Antibody Fv variants against the CutA1 divalent ion tolerance protein

The surface of CutA1 divalent ion tolerance protein that this antibody Fv covers consists of two helices, the loops that follow them, and a stretch near the C terminus. It mixes charged side chains with aromatic and aliphatic ones.

Target sequence: MNDECDGKGGAVVILSTAPASEAGDLARYLVERHLAACVNVIPVQSFYRWEGTVHHEPEELLIIKTTADLTEQITVAICSHHSYQVPEVIALPIIGGSVPYLDWVREMTGEPPV

Starting Fv: VH: QVQLQESGPGLVKPSETLSLTCTVSGFIISREEWHWVRQAPGKGLEWLGVIDLLGQTAYNTPFTSRLTISVDTSKNQFSLKLSSVTAADTAVYYCARLGHLVLDHWGQGTLVTVSS VL: EIVLTQSPDFQSVTPKEKVTITCRASQSIEDYLHWYQQKPDQSPKLLIKHATELVSGIPSRFSGSGSGTDFTLTINSLEAEDAATYYCQQGLTYLLTFGQGTKLEIK

Predicted starting complex, target first:
């Protein structure tokens, strides 16, 4: 598969979590700066160990649809704007999907190829 | 420690190009979003423009034909050039970083006077 | 362009009094409204972010309220050191704008 015809690489999903007070703001920022085509925000319950203690707290999960070439920039943006010291940012490849949707994801991210 | 410092000539002749540099420490310039803001003597704050993580720029409408913002990653600096200046461009110029979705770090500001 | 209009432009105030400064946006900016304090010959200093969030290190006499188009900065018991110019700034759009400023002087 040649995902580099426009220099953007293939489509990916990036997962990140944030406090409810921040998730929507991060989502808007990512879309407005053309770092993501779409961000879904979903309430979640998080369980994790930090500084020797297991925590349980409500958060919001950001499901970020973008292109592979933007993964590092999105990670940096989230780290720059997130209140957590070690924010969760992980990327997953999209191995397939509807062509019009995936084309739209590529068109809405980064500089247009025009 | 995070520091932003504006530098450049304090006096610029009319019709010439005003050129300023913001030197940054404590951040990697290409990984952040950078803004320029100015303030004419006795006046309010006026947003000039931004350069983002993708290297894309956006400028306040009155400045779109005269303003250029750019990044020099090798020197960890970003810069402002404002062409065809007049006395109306006399101001204190500030550089700033967008962090936590607000302008959370500002330089000290540098006065630029446009005069013959 | 989102225009921010502050009121009043200028206010002479007595120490210990409650001071209220308003900022009105030409369209809804949700809670993307920030407040800055600027003393003479100094850089702007962030006081309140996202309409209501007090920045760490800012005295608790400062508070912010509002959403949508109408926002308020309140100083509950004015101190002499609060004499400054105050600016609101919207961060909803990529093109940022500032209010015209409100100057507070001690009477």
């Amino acid at each position: 598969m040649n995902d580099e015809c426009d220099g953007k690489g293939g489509a990916v999903v990036i997962l990140s979590t944030a406090p409810a007070s921040e998730a929507g703001d991060l989502a808007r920022y990512l879309v407005e700066r053309h770092l993501a085509a779409c961000v879904n925000v979903i309430p979640v319950q998080s369980f994790y160990r930090w500084e020797g203690t297991v925590h349980h707290e409500p958060e919001e999960l950001l499901i970020i649809k973008t292109t592979a070439d933007l993964t590092e920039q999105i990670t940096v943006a989230i780290c720059s704007h997130h209140s957590y010291q070690v924010p969760e940012v992980i990327a997953l490849p999209i191995i397939g999907g509807s062509v019009p949707y995936l084309d739209w994801v590529r068109e809405m991210t980064g500089e247009p190829p025009v | 420690q995070v520091q932003l410092q504006e530098s450049g000539p304090g006096l610029v002749k009319p019709s010439e190009t005003l050129s300023l540099t913001c030197t940054v420490s404590g951040f990697i310039i290409s990984r952040e979003e950078w803004h320029w803001v100015r303030q004419a003597p006795g006046k309010g704050l006026e947003w000039l423009g931004v350069i983002d993580l993708l290297g894309q720029t956006a400028y306040n409408t009155p400045f779109t034909s005269r303003l250029t913002i750019s990044v020099d990653t090798s020197k960890n600096q970003f810069s402002l050039k404002l062409s065809s200046v007049t006395a109306a461009d006399t101001a204190v110029y500030y550089c700033a970083r967008l962090g936590h979705l607000v302008l959370d770090h500002w330089g000290q500001g540098t006065l630029v006077t446009v005069s013959s | 362009e989102i225009v921010l209009t502050q009121s009043p432009d200028f206010q002479s105030v007595t120490p210990k009094e409650k001071v209220t400064i308003t900022c009105r946006a030409s369209q809804s900016i949700e809670d993307y409204l920030h407040w800055y304090q600027q003393k003479p010959d100094q850089s702007p200093k962030l006081l309140i972010k996202h309409a209501t969030e007090l920045v760490s290190g800012i005295p608790s006499r400062f508070s912010g309220s509002g959403s949508g188009t109408d926002f308020t900065l309140t100083i509950n018991s004015l101190e002499a050191e609060d004499a400054a110019t105050y600016y609101c700034q919207q961060g909803l759009t990529y093109l940022l704008t500032f209010g015209q400023g409100t100057k507070l002087e001690i009477k």

Binder residues are marked HC (heavy chain) or LC (light chain), and unmarked residues belong to the target. Numbering is sequential along each chain and follows no antibody scheme. At the start, CDR-H1 and CDR-H2 meet the helix bearing Glu72 to His81, the light chain meets the helix bearing Asp25 to Arg33, and CDR-H3 touches both.

Each step alters the template, meaning the best design so far. All structures, and all judgments of whether binding rises, falls or holds, are computed rather than measured.

1. HC Leu98Thr changes a residue resting against Tyr29 and His81, and LC Leu92Gln changes one lying on Arg28. The modelled interaction gets weaker, and the template stays. The variant cannot be placed reliably on the target, so its contacts are unknown, but trading both leucines for polar side chains plausibly costs nonpolar packing.

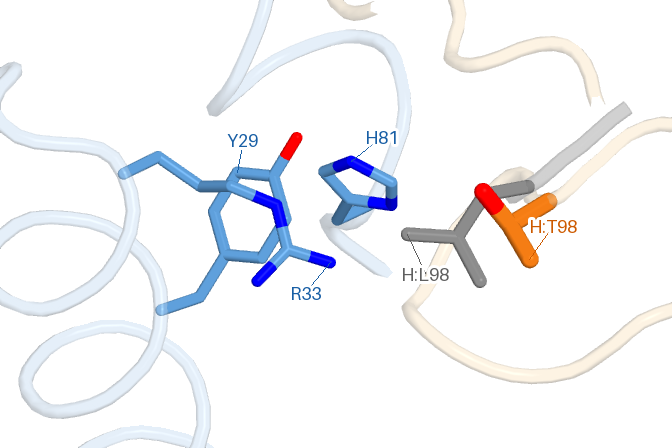
HC Leu98Thr is overlaid on the template's pose near Tyr29, Arg33 and His81, with the old side chain gray, the new one orange and target residues blue. Here and below, any dashes link polar atoms that lie close in one sampled model; a bond that most other predictions lack is treated as absent in the text.

2. HC Arg31Phe is paired with HC Leu101Ala. The arginine forms a salt bridge with Glu72 and touches Val76, while the leucine sits among Asp25, Leu26, Tyr29 and His81, with a backbone hydrogen bond to His81. Computed binding goes down. No dependable pose emerges, and either the missing charge or the shortened side chain could be responsible.

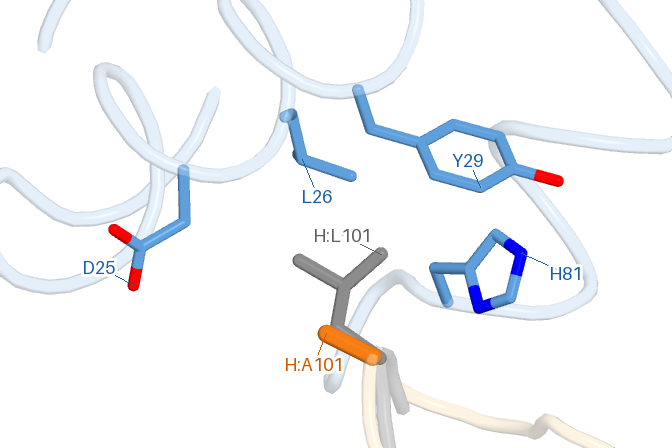
HC Leu101Ala is shown in the template's pose with Asp25, Leu26, Tyr29 and His81.

3. HC Glu33Lys replaces a hydrogen-bond partner of Tyr29 and salt-bridge partner of Arg33, and HC Leu101Arg replaces the leucine among Asp25, Leu26, Tyr29 and His81. The result is a weaker modelled interaction. The geometry is uncertain, but lysine would probably repel Arg33, and arginine is costly to bury where leucine packed.

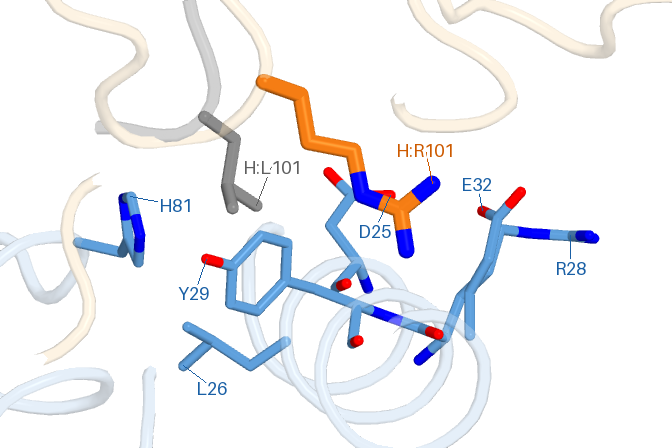
HC Leu101Arg is laid onto the template's pose beside Asp25, Arg28, Tyr29 and His81.

4. HC Glu32Thr alters a residue hydrogen-bonded to Ser80, and HC Leu98Lys alters the contact with Tyr29 and His81. Computed binding drops, with no trustworthy pose. Threonine may be too short to reach Ser80, and a charged lysine may suit the two rings poorly.

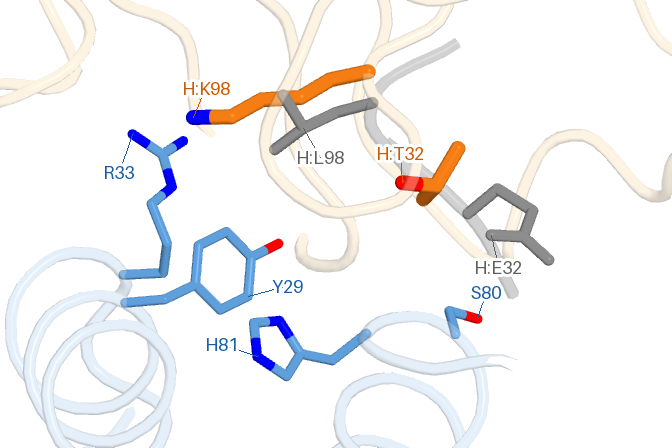
HC Leu98Lys and HC Glu32Thr appear with Tyr29, Arg33, Ser80 and His81.

5. This step combines HC Leu54Phe, at a contact with His34, Leu35 and Gly110, with HC Leu101Gln, beside Asp25, Leu26, Tyr29 and His81. The modelled interaction weakens, and the new contacts cannot be assigned. Glutamine's amide may lack hydrogen-bond partners here, or the phenyl ring may crowd its neighbours.

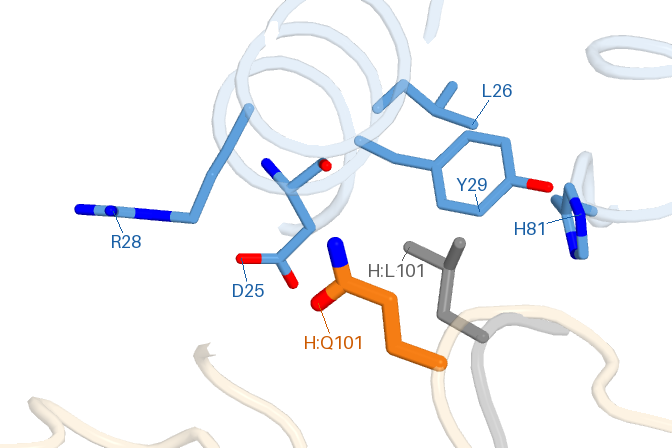
HC Leu101Gln is superimposed on the template's pose among Asp25, Leu26, Tyr29 and His81.

6. HC Glu32His and HC Arg97Ser both lie near Ser80, which hydrogen-bonds to the glutamate and only grazes the arginine. Together they lower computed binding and leave the pose in doubt. Histidine may not reproduce the hydrogen bond, and the arginine may help shape the base of CDR-H3.

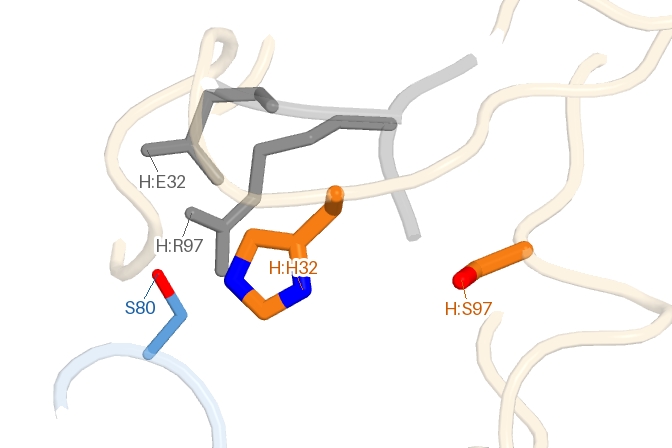
HC Glu32His and HC Arg97Ser are drawn with Ser80.

7. HC His100Thr changes a residue with backbone hydrogen bonds to Ser80 and His81. LC Tyr32Trp changes one that lies against Asp25 and Arg28 and hydrogen-bonds to both. The modelled interaction is weaker. No reliable structure shows why, though tryptophan lacks tyrosine's hydroxyl, and a branched threonine could shift the CDR-H3 backbone.

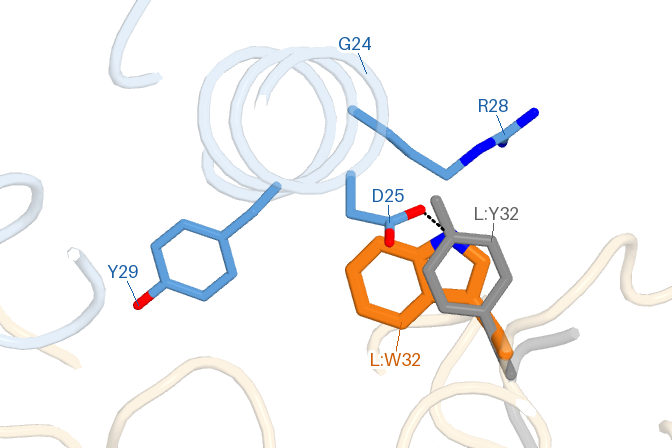
LC Tyr32Trp is shown beside Gly24, Asp25, Arg28 and Tyr29.

8. HC Arg97Tyr, at the marginal contact with Ser80, accompanies LC Tyr32Gly, at the contact with Asp25 and Arg28. Computed binding falls, and the variant has no well-defined placement. Glycine offers neither ring nor hydroxyl, which is a likely cost, although the heavy-chain substitution may contribute.

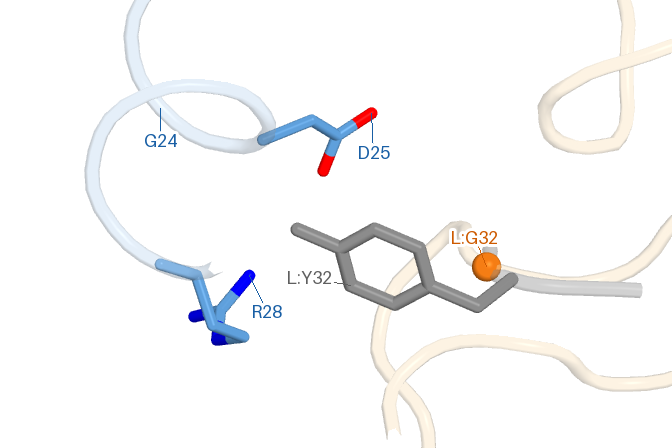
LC Tyr32Gly appears with Gly24, Asp25 and Arg28.

9. HC Leu98Lys and HC Gly99Ser alter neighbours in CDR-H3, where the leucine meets Tyr29 and His81 and the glycine brushes Ser80 and His81. The pair weakens the modelled interaction, leaving the contacts unresolved. Lysine may again be hard to bury, and serine could restrict a turn that glycine permits.

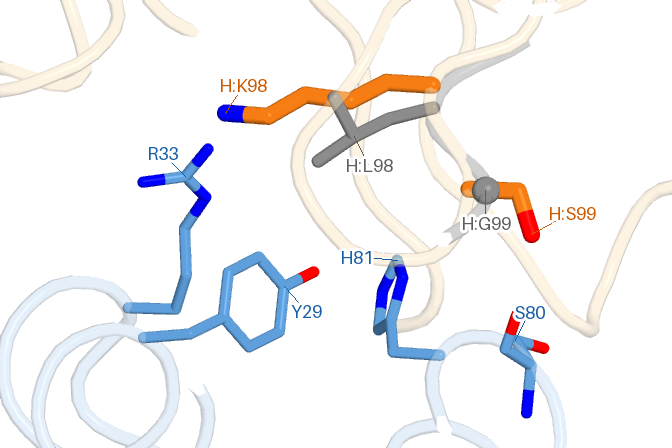
HC Leu98Lys and HC Gly99Ser are overlaid on the template's pose near Tyr29, Ser80 and His81.

10. HC Arg97Thr and LC Thr93Val replace residues that scarcely reach Ser80 and target Glu32, respectively. Computed binding goes down, without a credible pose. Such faint contacts do not explain the result, though a role for HC Arg97 in loop shape would also fit steps 6 and 8.

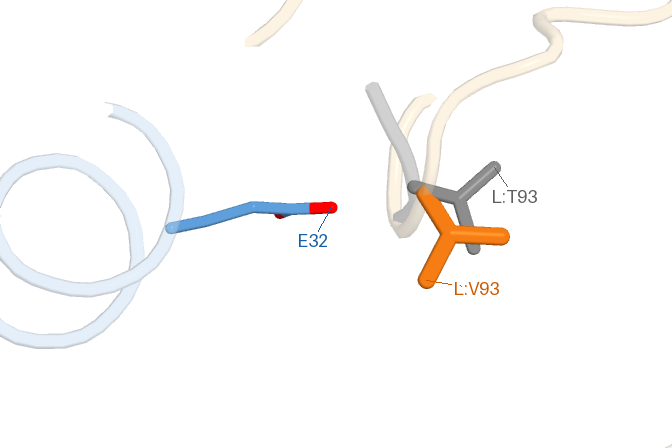
LC Thr93Val is shown in the template's pose next to target Glu32.

11. HC Glu33Ala changes the partner of Tyr29 and Arg33, while HC Leu98Thr changes the leucine against Tyr29 and His81. The modelled interaction gets weaker, so the starting Fv remains the template. The pose is uncertain, but alanine cannot form a salt bridge, and threonine probably covers the rings less well.

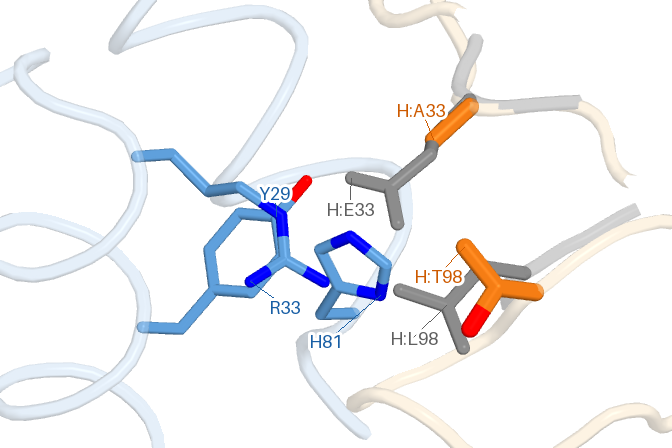
HC Leu98Thr and HC Glu33Ala are laid onto the template's pose with Tyr29, Arg33 and His81.

12. HC Gln56Arg replaces a residue resting on Glu111. LC Tyr94Met replaces one that touches target Glu32 and Arg33, with a backbone hydrogen bond to the former. Computed binding goes up, and both substitutions enter the template. HC Arg56 hydrogen-bonds to the backbones of Arg33 and Glu111 and lies against Pro112. LC Met94 keeps the backbone bond and contacts Arg33 and Pro113. Elsewhere, HC Leu53 gains packing with Gln73 and Val76, HC Leu54 exchanges His34 and Gly110 for Leu70, and HC Arg31 loses its salt bridge to Glu72. Long, flexible side chains seem suited to bridging Arg33 and the C-terminal prolines, but neither substitution can be credited alone.

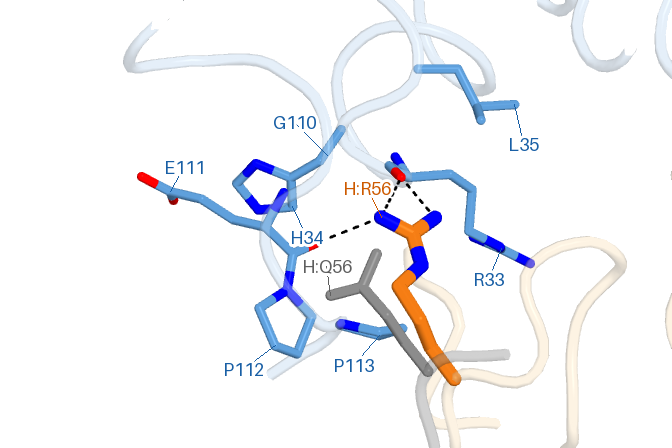
HC Gln56Arg is drawn with Arg33, Gly110, Glu111, Pro112 and Pro113.

13. HC Arg56Asn alters the residue linking Arg33, Glu111 and Pro112, and HC Leu101Val alters the one against Asp25, Tyr29 and His81. The modelled interaction becomes much weaker, and the template is kept. No pose is secure, but both replacements are shorter and may fall short of their partners.

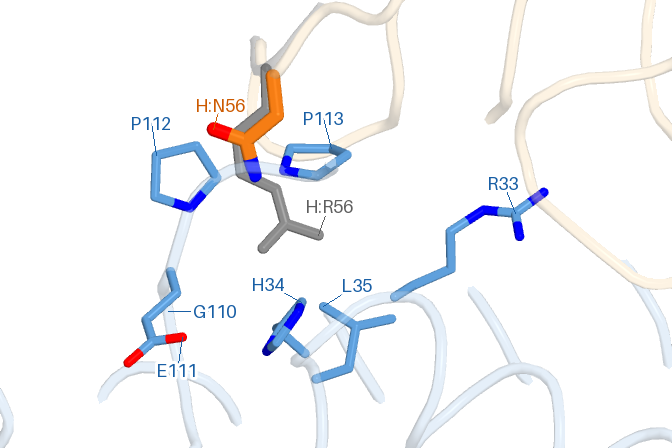
HC Arg56Asn is superimposed on the template's pose near Arg33, Glu111 and Pro112.

14. HC Leu53Ile changes a contact with Gln73, Val76 and Ala77, and LC Asp31His changes a carboxylate lying close to that of Asp25. Computed binding rises sharply, and this variant becomes the template. HC Ile53 retains Gln73 and Ala77, while LC His31 touches Asp25 and hydrogen-bonds to it. LC Leu92 also gains a backbone hydrogen bond to Arg28. Exchanging charge repulsion for a hydrogen bond is a plausible explanation, although the isoleucine's share cannot be separated.

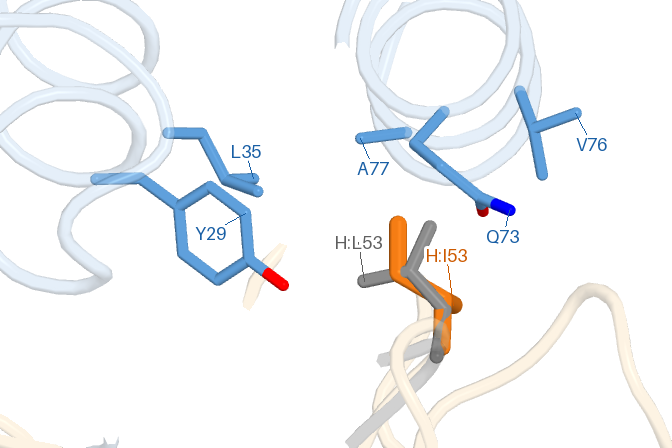
HC Leu53Ile appears among Tyr29, Leu35, Gln73, Val76 and Ala77.

15. HC Leu98Val modifies a contact with His81, and LC Leu92Phe modifies the residue that meets Arg28 through packing and a backbone hydrogen bond. The modelled interaction weakens, and neither substitution is kept. Both new residues hold the same partners. HC Arg31 regains its salt bridge to Glu72 but loses a backbone bond to Ser80, HC Ile53 leaves Ala77, and LC Thr93 leaves target Glu32. The altered side-chain sizes may shift how the Fv sits.

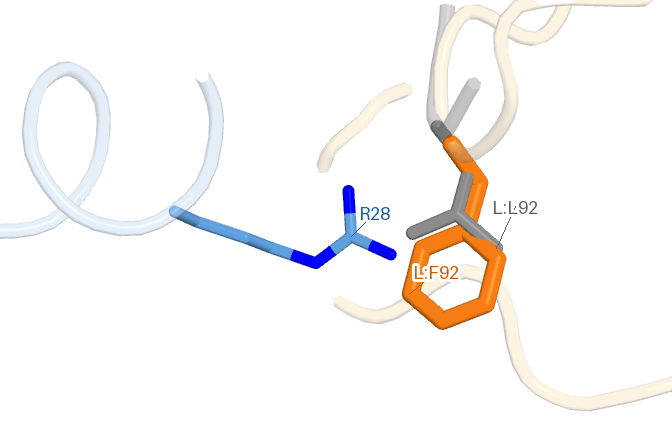
LC Leu92Phe is shown against Arg28.

16. HC Glu33Phe replaces the partner of Tyr29 and Arg33, and LC Met94Tyr restores the starting residue where methionine touches Arg33 and Pro113. Computed binding falls steeply, and the template stands. The complex cannot be modelled with confidence. Loss of the carboxylate would fit steps 3 and 11, but the return to tyrosine may also cost packing.

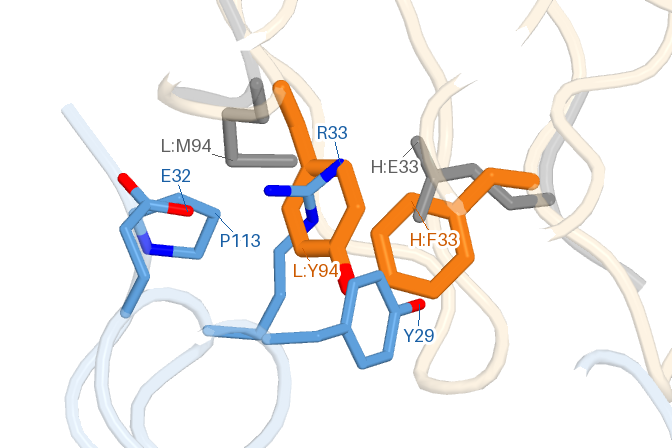
LC Met94Tyr and HC Glu33Phe are overlaid on the template's pose with target Tyr29, Glu32, Arg33 and Pro113.

17. HC Ile29Val changes a residue with no consistent target contact, and LC Thr93Asn changes one resting on target Glu32. The modelled interaction gets stronger, and both substitutions are carried forward. HC Val29 still has no steady partner, and LC Asn93 rests on the same glutamate, so the contacts do not explain the gain.

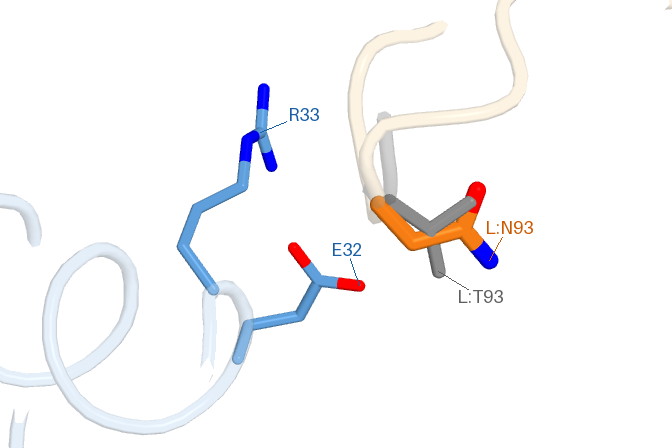
LC Thr93Asn is drawn beside target Glu32 and Arg33.

The best design overall comes from step 17 and carries HC Ile29Val, HC Leu53Ile, HC Gln56Arg, LC Asp31His, LC Thr93Asn and LC Tyr94Met. Its computed binding is far stronger than that of the start, and its interface is predicted with moderate confidence.

Final Fv: VH: QVQLQESGPGLVKPSETLSLTCTVSGFIVSREEWHWVRQAPGKGLEWLGVIDILGRTAYNTPFTSRLTISVDTSKNQFSLKLSSVTAADTAVYYCARLGHLVLDHWGQGTLVTVSS VL: EIVLTQSPDFQSVTPKEKVTITCRASQSIEHYLHWYQQKPDQSPKLLIKHATELVSGIPSRFSGSGSGTDFTLTINSLEAEDAATYYCQQGLNMLLTFGQGTKLEIK

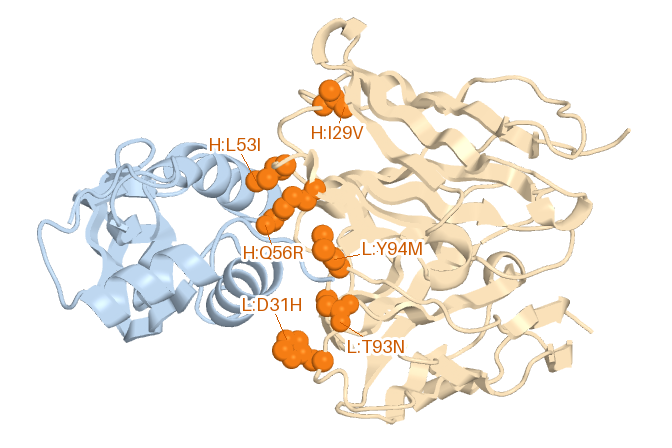
The whole final complex shows the target in pale blue and the binder in pale orange, with side chains that differ from the start as orange spheres.

Because the substitutions come in pairs, preferences at single positions are inferences. At the centre, the predictions favor full-length leucines: HC Leu98 against His81, and HC Leu101 against Asp25, Tyr29 and His81. Around them they favor matched polar groups, with HC Glu33 facing Tyr29 and Arg33, HC Glu32 facing Ser80, and HC His100 making backbone hydrogen bonds at Ser80 and His81. Near Asp25 and Arg28, they favor the hydrogen-bonding rings of LC His31 and LC Tyr32, alongside LC Leu92. Aliphatic HC Ile53 and HC Leu54 cover the patch around Gln73, while the long side chains of HC Arg56 and LC Met94 reach the C-terminal prolines.

The predictions disfavor variants that shorten the central leucines or make them polar or charged, remove the carboxylate facing Arg33, or leave an acid at LC position 31. They also argue for caution in replacing HC Arg97, since a residue that hardly meets the target may still support a loop that does.